Side-chain swaps in a nanobody against a DUF3846 protein

The target is a DUF3846 domain-containing protein from unclassified Caudoviricetes.

Target sequence: MATQTALIIPADGSPVREVEYQDKDSYRTMSDGVGGTITTCPGFTMDAWANDDGFALALPLNVRVSQAVRAAYPYGIVGDVIIPKLTPTKRAKLTKMGLL

Starting nanobody, numbered sequentially along the chain: EVQLVESGGGLVQAGGSLRLSCAASGFTYSINVMTWYRQAPGKEREWVAAIFSDGVTFYADSVKGRFTISRDNSKNTVYLQMNSLKPEDTAVYYCNVQDYPNPYIALNYWGQGTQVTVSS

Predicted structure:
């Protein structure tokens, strides 16, 4: 069974949430999670996606992601962030970052 | 008891300035980031500016160069200096602190808001 779990870290101050998806729906799930076209969210050691048009759309600062990645990326991250294919290893890394 | 209290709003002519304050009290920990939002009638709440405890700041593009956020960590107070005000800046301005005891629980603290009205 190709069911995967992604983590969504909202920019609006809501709690993180997990969504299940099938591998065949991966791009749609990531695109829906950020609200548009995806781009690499900097500062992570795993795939993380943000909205490619985030600044053009005036999306809000993602406070918790911006804080979590600041040592590696000292600029702001805007909009919701989604992290695909959660595994125990990724969860441990995200816990260390204060995101889980 | 946790409180965020905004002040400094008012009526001002376009091109004018206002300085908002937000005093935070009742927090049992050092607040890492304090944020300003605003909401105009009929619009969704919009992020304006944020400042981290180390002094790093971020601004929405619509206010860059006109607004300056600053903080006094000894008082847990944040300020928003708003210059070159435009009618489009008319909104209720809210101070916000986000706290995450763990990732699955988000605590959002909001002030009551302070009205800023910019007349043309």
């Amino acid at each position: 069974m190709a069911t995967q779990t992604a983590l969504i870290i909202p920019a609006d101050g809501s709690p993180v949430r997990e969504v299940e998806y099938q591998d065949k729906d991966s791009y749609r799930t990531m695109s829906d999670g950020v609200g548009g076209t995806i781009t690499t969210c900097p500062g992570f050691t795993m795939d993380a996606w943000a909205n490619d048009d985030g600044f053009a759309l005036a999306l809000p600062l993602n406070v918790r992601v911006s804080q979590a990645v600041r040592a590696a990326y000292p600029y702001g991250i805007v909009g919701d962030v989604i992290i695909p294919k959660l595994t125990p290893t990724k969860r441990a890394k995200l816990t260390k970052m204060g995101l889980l | 008891e946790v409180q965020l209290v905004e002040s400094g709003g008012g009526l001002v002519q376009a091109g004018g300035s206002l300085r908002l304050s937000c005093a935070a009290s009742g927090f049992t920990y050092s607040i890492n980031v304090m944020t300003w939002y605003r909401q105009a009638p009929g619009k969704e709440r919009e992020w304006v500016a944020a400042i981290f405890s180390d002094g790093v700041t971020f601004y929405a593009d619509s206010v860059k160069g006109r607004f300056t956020i600053s903080r006094d960590n000894s008082k847990n107070t944040v300020y928003l200096q708003m210059n070159s005000l435009k009618p489009e800046d008319t909104a209720v301005y809210y101070c916000n602190v986000q706290d995450y005891p763990n990732p699955y629980i988000a605590l959002n603290y909001w002030g009551q808001g302070t009205q800023v009205t910019v007349s043309s």

None of these binders has been made or assayed, so every structure and every effect on binding is a prediction.

What happens if we swap tyrosine 100 to tryptophan and alanine 106 to serine, both in the binder's CDR3 loop? Predicted binding is improved. Tyr100 rests against the target's Arg64; the larger Trp100 keeps that contact, reaches target Val63 and hydrogen-bonds to the backbone of target Gly13. Ser106 stays against the target's Ser14 and Pro15 and also bonds to Gly13, while binder Asn108 loses its own bond there. Either the broader ring or the new hydroxyl could be responsible. This variant becomes the parent sequence, on which further swaps are made.

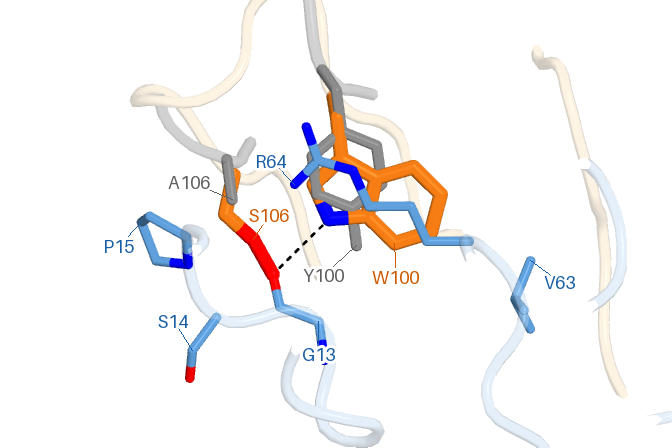
Tyrosine 100 to tryptophan and alanine 106 to serine, with old side chains gray, new ones orange, and target Gly13, Ser14, Pro15, Val63 and Arg64 blue. Each close-up shows one of several predicted models, with close polar atoms joined by dashes; the text counts only contacts that most of the models share.

How about aspartate 54 to isoleucine and valine 56 to glutamine in CDR2, with tyrosine 104 to tryptophan in CDR3? This variant comes out far behind in the prediction. In the parent, Asp54 forms a salt bridge with the target's Arg70, Val56 has no consistent partner, and Tyr104 only grazes target Pro15. The variant cannot be placed reliably, so its contacts are unknown, but isoleucine has no charge with which to pair with an arginine.

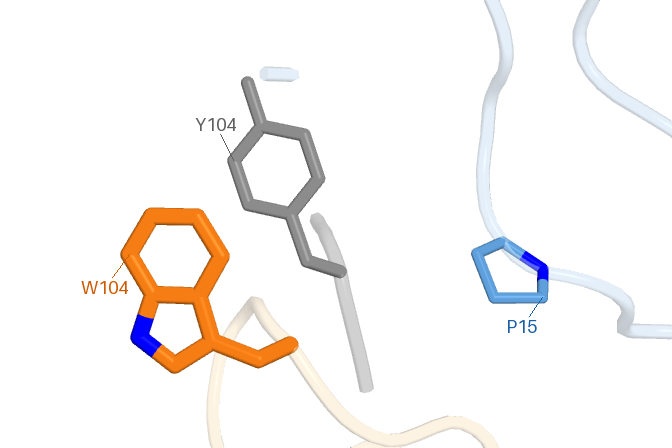
Tyrosine 104 to tryptophan near target Pro15, overlaid on the parent's pose.

And if aspartate 54 goes to glutamate, again with valine 56 to glutamine? Predicted affinity falls steeply, and no dependable arrangement emerges. Glutamate retains the charge that pairs with target Arg70, so charge alone is not enough in this variant. Its extra length may spoil the salt bridge, or the fault may lie with Gln56, which this variant shares with the previous one.

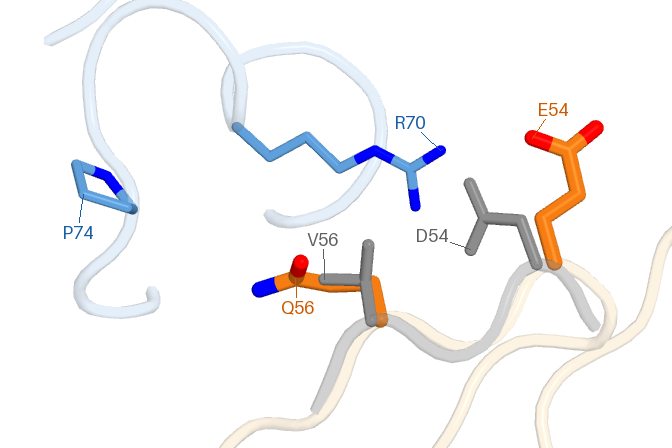
Aspartate 54 to glutamate and valine 56 to glutamine, set on the parent's pose beside target Arg70 and Pro74.

What would you expect from phenylalanine 52 to valine in CDR2, plus asparagine 102 to leucine and asparagine 108 to alanine in CDR3? The set is expected to hurt. The parent's Phe52 lies against target Gln67, Asn102 brushes target Arg64, and Asn108 now hydrogen-bonds to the backbone of target Asp12. Valine offers less surface than a ring, and alanine has no amide for bonding. Both are plausible costs, though the variant's position on the target is uncertain.

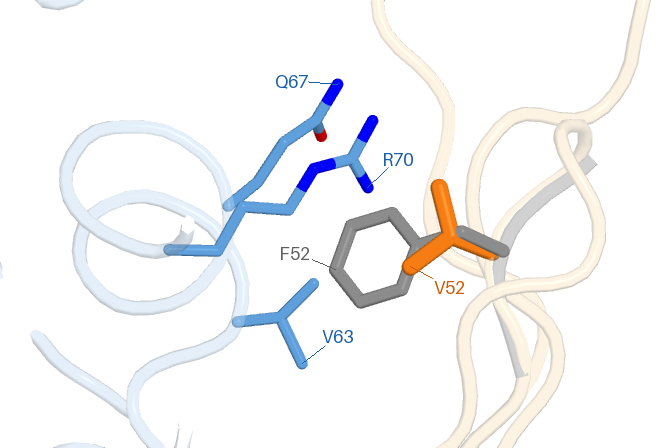
Phenylalanine 52 to valine in the parent's pose, with target Val63, Gln67 and Arg70.

Which way does it go with phenylalanine 58 to methionine in CDR2 and tyrosine 104 to isoleucine in CDR3? Predicted affinity rises. Phe58 covers the target's Leu61, Pro74, Tyr75 and Gly76, and Met58 keeps the loop from Pro74 to Gly76 while trading Leu61 for Ser66. A flexible, nonpolar chain may fit better between that loop and the neighboring helix. Ile104, like the tyrosine, only skims target Pro15, and binder Asp54 adds close packing to its salt bridge with target Arg70. The swaps are not tested separately, and both enter the parent sequence.

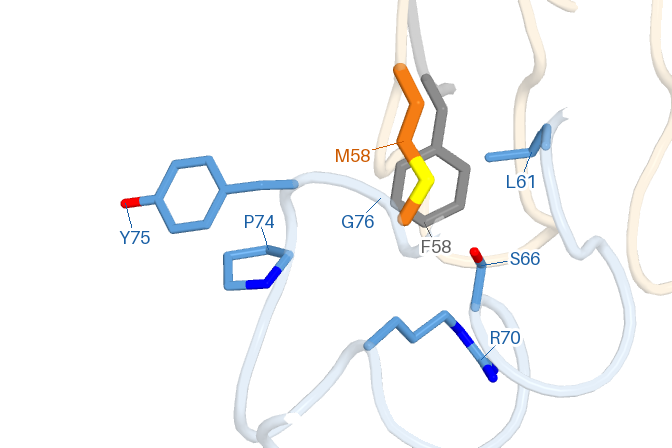
Phenylalanine 58 to methionine among target Leu61, Ser66, Arg70, Pro74, Tyr75 and Gly76.

Suppose CDR3 takes serine 106 to leucine and asparagine 108 to aspartate: what follows? Predicted binding is greatly reduced. Ser106 bonds to the backbone of target Gly13 and sits against target Ser14, while Asn108 lies just within reach of target Asp12. With no trustworthy structure for the variant, we can only infer that leucine brings bulk where a small hydroxyl fits, and that Asp108 may be repelled by the target's like-charged Asp12.

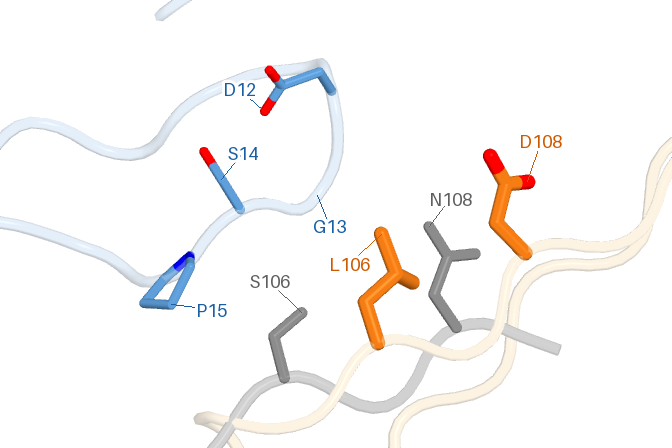
Serine 106 to leucine and asparagine 108 to aspartate along target Asp12, Gly13, Ser14 and Pro15.

What of proline 103 to methionine and serine 106 to threonine, in the same loop? The prediction puts this pair far behind. Met103 touches the target's Leu100 just as proline does. Thr106 keeps the bond to target Gly13 and leans on Gly13 and Pro15 in place of Ser14. These contacts do not explain so large a drop, although losing proline's stiffness or adding threonine's branch could disturb the loop.

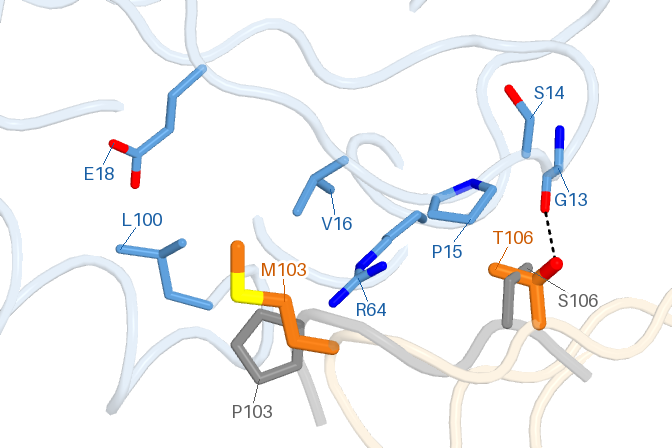
Proline 103 to methionine and serine 106 to threonine, with target residues including Gly13, Ser14, Pro15 and Leu100.

How does the binder fare with aspartate 54 to valine in CDR2 and proline 103 to tryptophan in CDR3? Its predicted affinity falls sharply. Valine cannot reproduce Asp54's salt bridge to target Arg70, and tryptophan puts a large ring where the compact proline meets target Leu100. The new contacts are unresolved. Every replacement of Asp54 has now fared badly, which suggests that it matters, but each has come with other swaps.

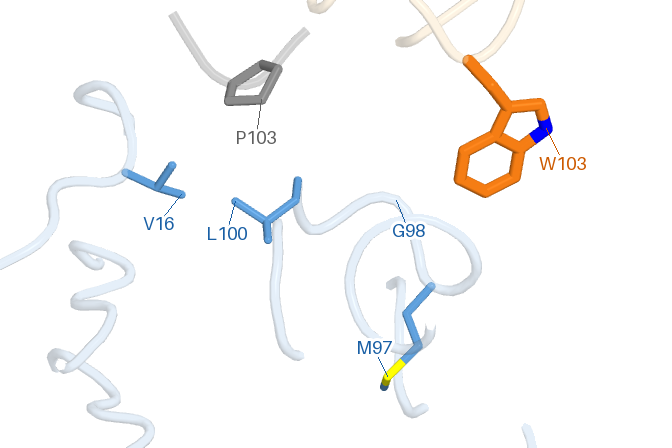
Proline 103 to tryptophan, superimposed on the parent's pose near target Val16, Met97, Gly98 and Leu100.

What if CDR2 receives phenylalanine 52 to asparagine, threonine 57 to lysine and methionine 58 to glutamine? These swaps are expected to hurt a great deal. In the current parent, Phe52 lies along the target helix at Ser66, Gln67 and Arg70, Thr57 grazes target Pro74, and Met58 spans target Ser66 and the Pro74 to Gly76 loop. No clear binding mode appears for the variant. Polar amides are probably costly to bury here, and lysine adds positive charge in the vicinity of target Arg70.

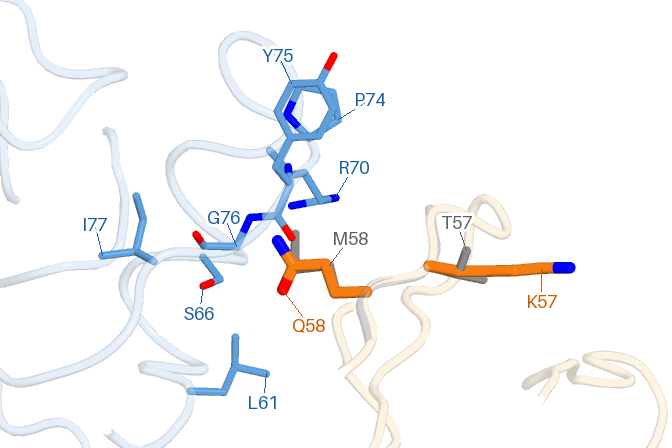
Threonine 57 to lysine and methionine 58 to glutamine on the parent's pose, with target Leu61, Ser66, Arg70 and Pro74 through Ile77.

Where do threonine 35 to isoleucine in CDR1 and valine 56 to phenylalanine in CDR2 leave us? They come out ahead in the prediction. Thr35 hardly reaches target Val63, whereas Ile35 settles against it. Val56 by now touches target Pro74, and Phe56 extends to target Arg70 as well, as might suit a ring, since aromatic faces pair well with proline and arginine. Elsewhere, binder Asn32 gains a hydrogen bond to target Gln67, and binder Tyr37 meets target Pro60. The binder's Phe52 shifts from target Ser66 and Arg70 to Val63, and its Asp54 loses the extra packing on Arg70. Added nonpolar contact is a likely reason for the gain, and both swaps are carried forward.

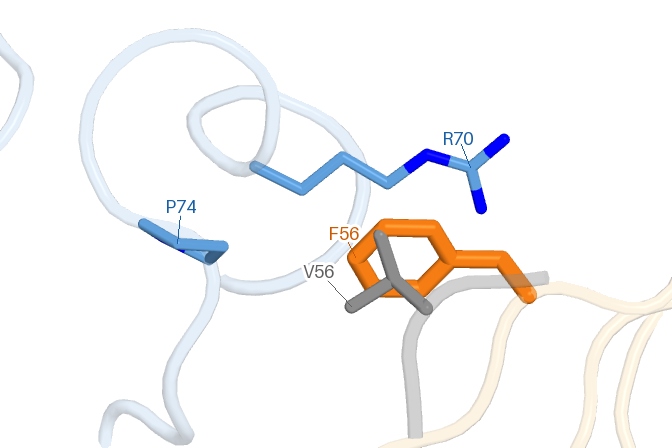
Valine 56 to phenylalanine beside target Arg70 and Pro74.

What comes of phenylalanine 52 to valine in CDR2, together with isoleucine 104 to valine and serine 106 to threonine in CDR3? Predicted binding is much reduced. Val52 still meets target Gln67 but loses Val63, and position 104 remains at the fringe of target Pro15. Thr106 keeps the bond to target Gly13, trades packing on Pro15 for Gly13, and even adds a hydrogen bond to target Arg64. An extra bond is therefore no guarantee. The missing ring or the added branch may be to blame, since each also appears in an earlier losing variant.

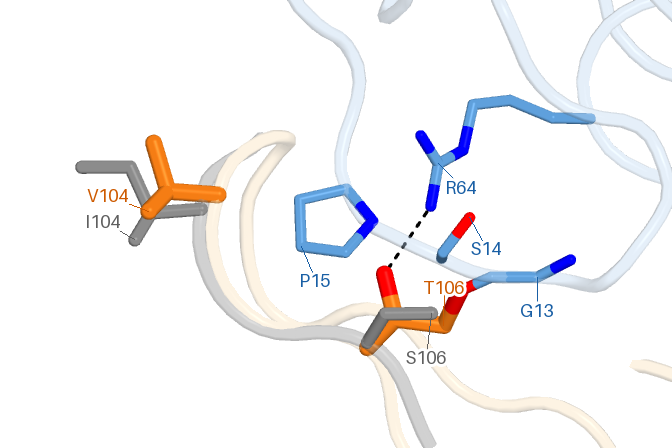
Isoleucine 104 to valine and serine 106 to threonine, with target Gly13, Ser14, Pro15 and Arg64.

How would you call glutamine 98 to asparagine, proline 103 to glutamate and leucine 107 to isoleucine, all in CDR3? Together they are expected to help. Gln98 makes only glancing contact with the target's Ala11, Gly13 and Val63, while the shorter Asn98 hydrogen-bonds to the Ala11 backbone and rests on Val63. Glu103 exchanges proline's contact with target Leu100 for a salt bridge to target Arg64. Position 107 has no lasting contact either way.

Other contacts shift too. Binder Trp47 gains target Phe55 and binder Met58 gains target Arg70, while the binder's Ile35 and Phe52 leave target Val63 and its Ser106 leaves target Ser14. The new polar pairings seem the likeliest source of the gain, and all three swaps join the parent sequence.

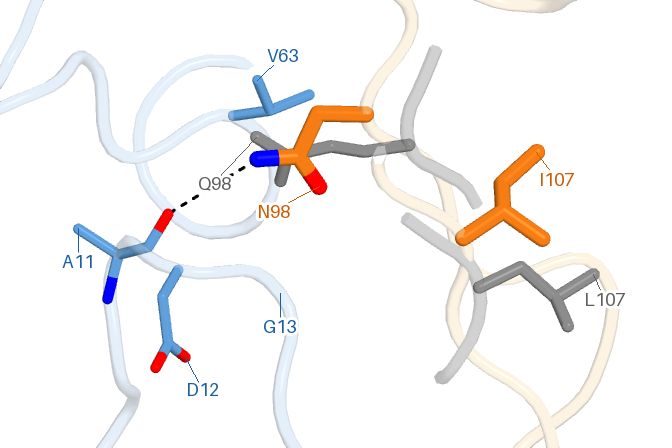
Glutamine 98 to asparagine and leucine 107 to isoleucine, with target Ala11, Asp12, Gly13 and Val63.

What is the effect of alanine 50 to phenylalanine and methionine 58 to leucine in CDR2, with tryptophan 100 to aspartate in CDR3? Predicted affinity falls a long way, and the variant has no well-defined placement. In the parent, Ala50 just reaches target Leu61, Met58 lies on target Ser66 and Arg70, and Trp100 covers target Val63 and Arg64. Aspartate might attract the arginine, but it cannot replace the ring's broad surface. Phe50 may also crowd the interface, and branched leucine may adapt less readily than methionine.

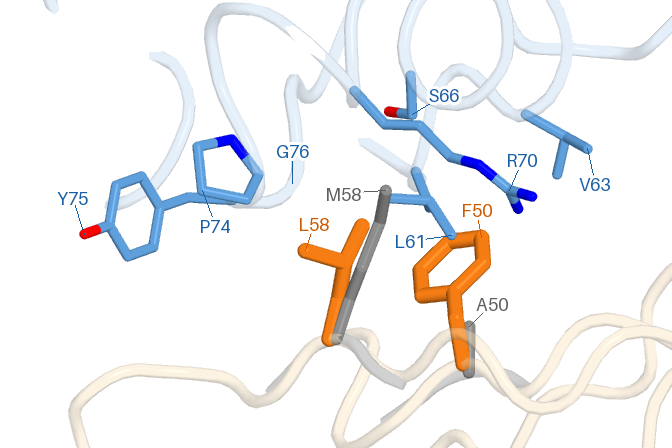
Alanine 50 to phenylalanine and methionine 58 to leucine in the parent's pose, near target residues including Leu61, Val63, Ser66 and Arg70.

And valine 33 to alanine, methionine 58 to glutamate and asparagine 98 to lysine, one in each CDR? This combination lands far behind in the prediction. The parent's Val33 and Asn98 both press on target Val63, with Asn98 also bonded to target Ala11, and Met58 meets target Ser66 and Arg70. The variant's structure is too uncertain to read. Still, alanine trims nonpolar surface, and the other swaps bring charges to packed positions, where shedding water is probably expensive even with an arginine near Glu58.

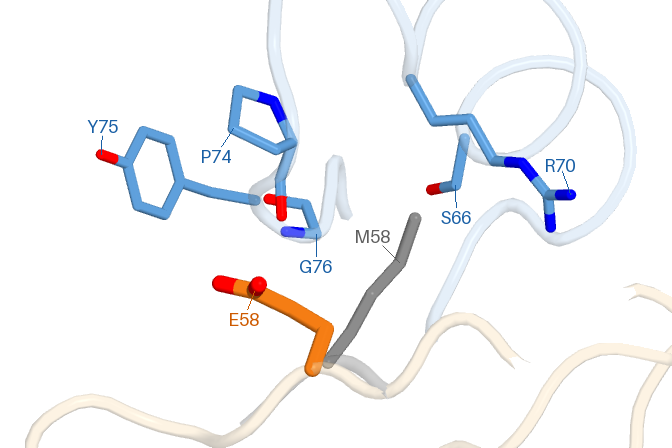
Methionine 58 to glutamate, overlaid on the parent's pose with target Ser66, Arg70, Pro74, Tyr75 and Gly76.

What do asparagine 98 to aspartate and asparagine 108 to tyrosine do in CDR3? They strongly reduce predicted binding. Asp98 remains on target Val63 but loses the bond to the Ala11 backbone, plausibly because asparagine's amide can donate a hydrogen to a carbonyl and a carboxylate cannot. Tyr108 gives up the faint contact with target Asp12 and finds no stable substitute. Farther off, binder Tyr37 loses a bond to the backbone of target Leu61, binder Trp47 trades target Phe55 for Val78, and binder Trp100 trades target Val63 for Gly98, suggesting a wider change in fit.

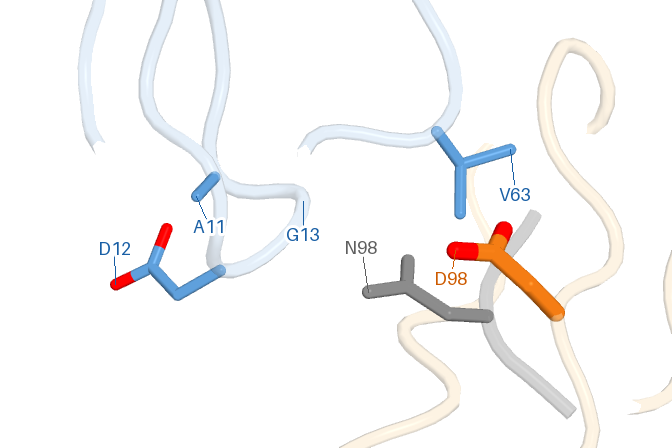
Asparagine 98 to aspartate beside target Ala11, Asp12, Gly13 and Val63.

What if we restore two starting residues, swapping phenylalanine 56 to valine and glutamate 103 to proline? Predicted affinity drops heavily. Val56 holds on to target Arg70 but not Pro74, and Pro103 merely brushes target Pro15, with the salt bridge to Arg64 gone. The binder's Phe52 and Met58 pick up target Ser66 and Pro74, respectively, without making up the difference. The ring, the acid or both appear to matter.

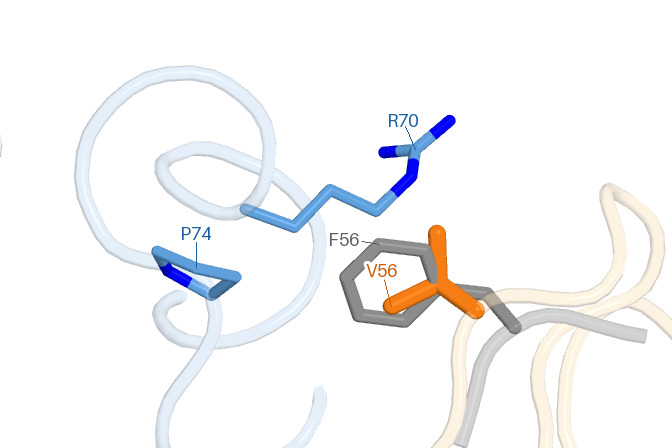
Phenylalanine 56 to valine next to target Arg70 and Pro74.

How does phenylalanine 56 to valine do when paired with tryptophan 100 to tyrosine? The variant comes out far behind in the prediction. Val56 again loses target Pro74, and Tyr100 keeps target Arg64 but lets go of Val63. Binder Ile35 gains target Leu61, and binder Met58 gains target Pro74 and Gly76. The larger side chains may be valuable because each spans an arginine and a nonpolar neighbor, though their separate contributions remain unknown.

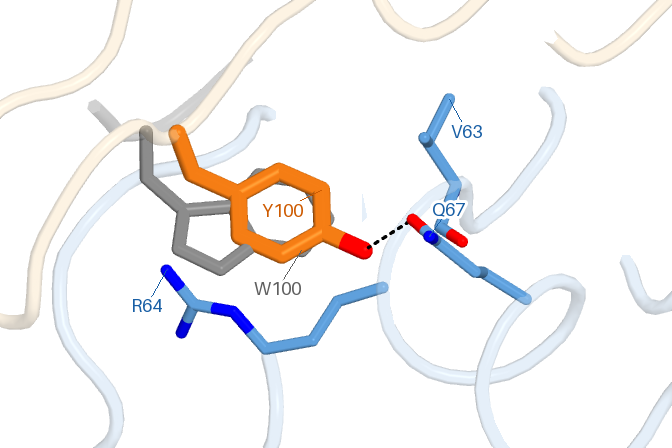
Tryptophan 100 to tyrosine with target Val63, Arg64 and Gln67.

The best design overall is thus the parent sequence carrying Ile35, Phe56, Met58, Asn98, Trp100, Glu103, Ile104, Ser106 and Ile107. It comes out far ahead of the starting nanobody in the prediction, and its interface is modelled with confidence.

Final sequence: EVQLVESGGGLVQAGGSLRLSCAASGFTYSINVMIWYRQAPGKEREWVAAIFSDGFTMYADSVKGRFTISRDNSKNTVYLQMNSLKPEDTAVYYCNVNDWPNEIISINYWGQGTQVTVSS

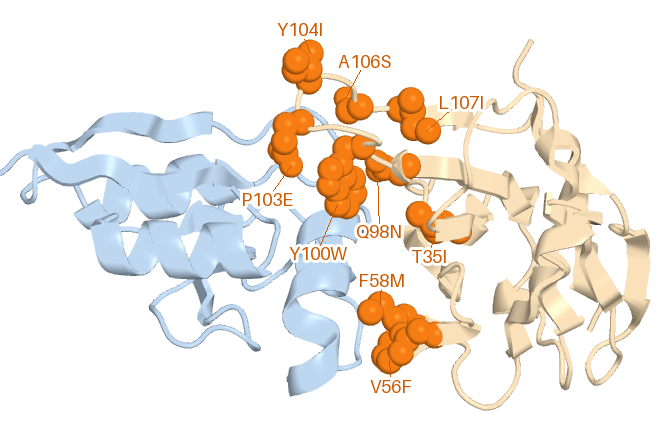
The whole final complex, with the target pale blue, the binder pale orange, and side chains that differ from the start as orange spheres.

So what does this target want from a binder? The predictions favor aromatic and nonpolar cover for its helix from Val63 to Arg70 and the adjoining loops. The binder's Val33 and Trp100 lie on target Val63, with Trp100 extending to Arg64. Its Phe52 meets target Gln67, its Phe56 spans target Arg70 and Pro74, and its flexible Met58 fits against target Ser66 and Arg70. From the framework, Tyr37 engages target Pro60 and Leu61, and Trp47 covers target Phe55, Leu61 and Gly76.

Around that patch, the predictions favor acids at binder positions 54 and 103, aspartate for target Arg70 and glutamate for target Arg64. They also favor short, neutral hydrogen-bonding residues: binder Asn32 for target Gln67, and binder Asn98 and Ser106 for the target backbone at Ala11 and Gly13. Binder positions 104 and 107 contribute little direct contact. The predictions disfavor variants that shrink the rings at binder positions 52, 56 or 100, replace Asp54, make 58 polar, put a charge at 98 or enlarge Ser106. Because every swap comes in company, these preferences are firmer for the combinations than for any single residue.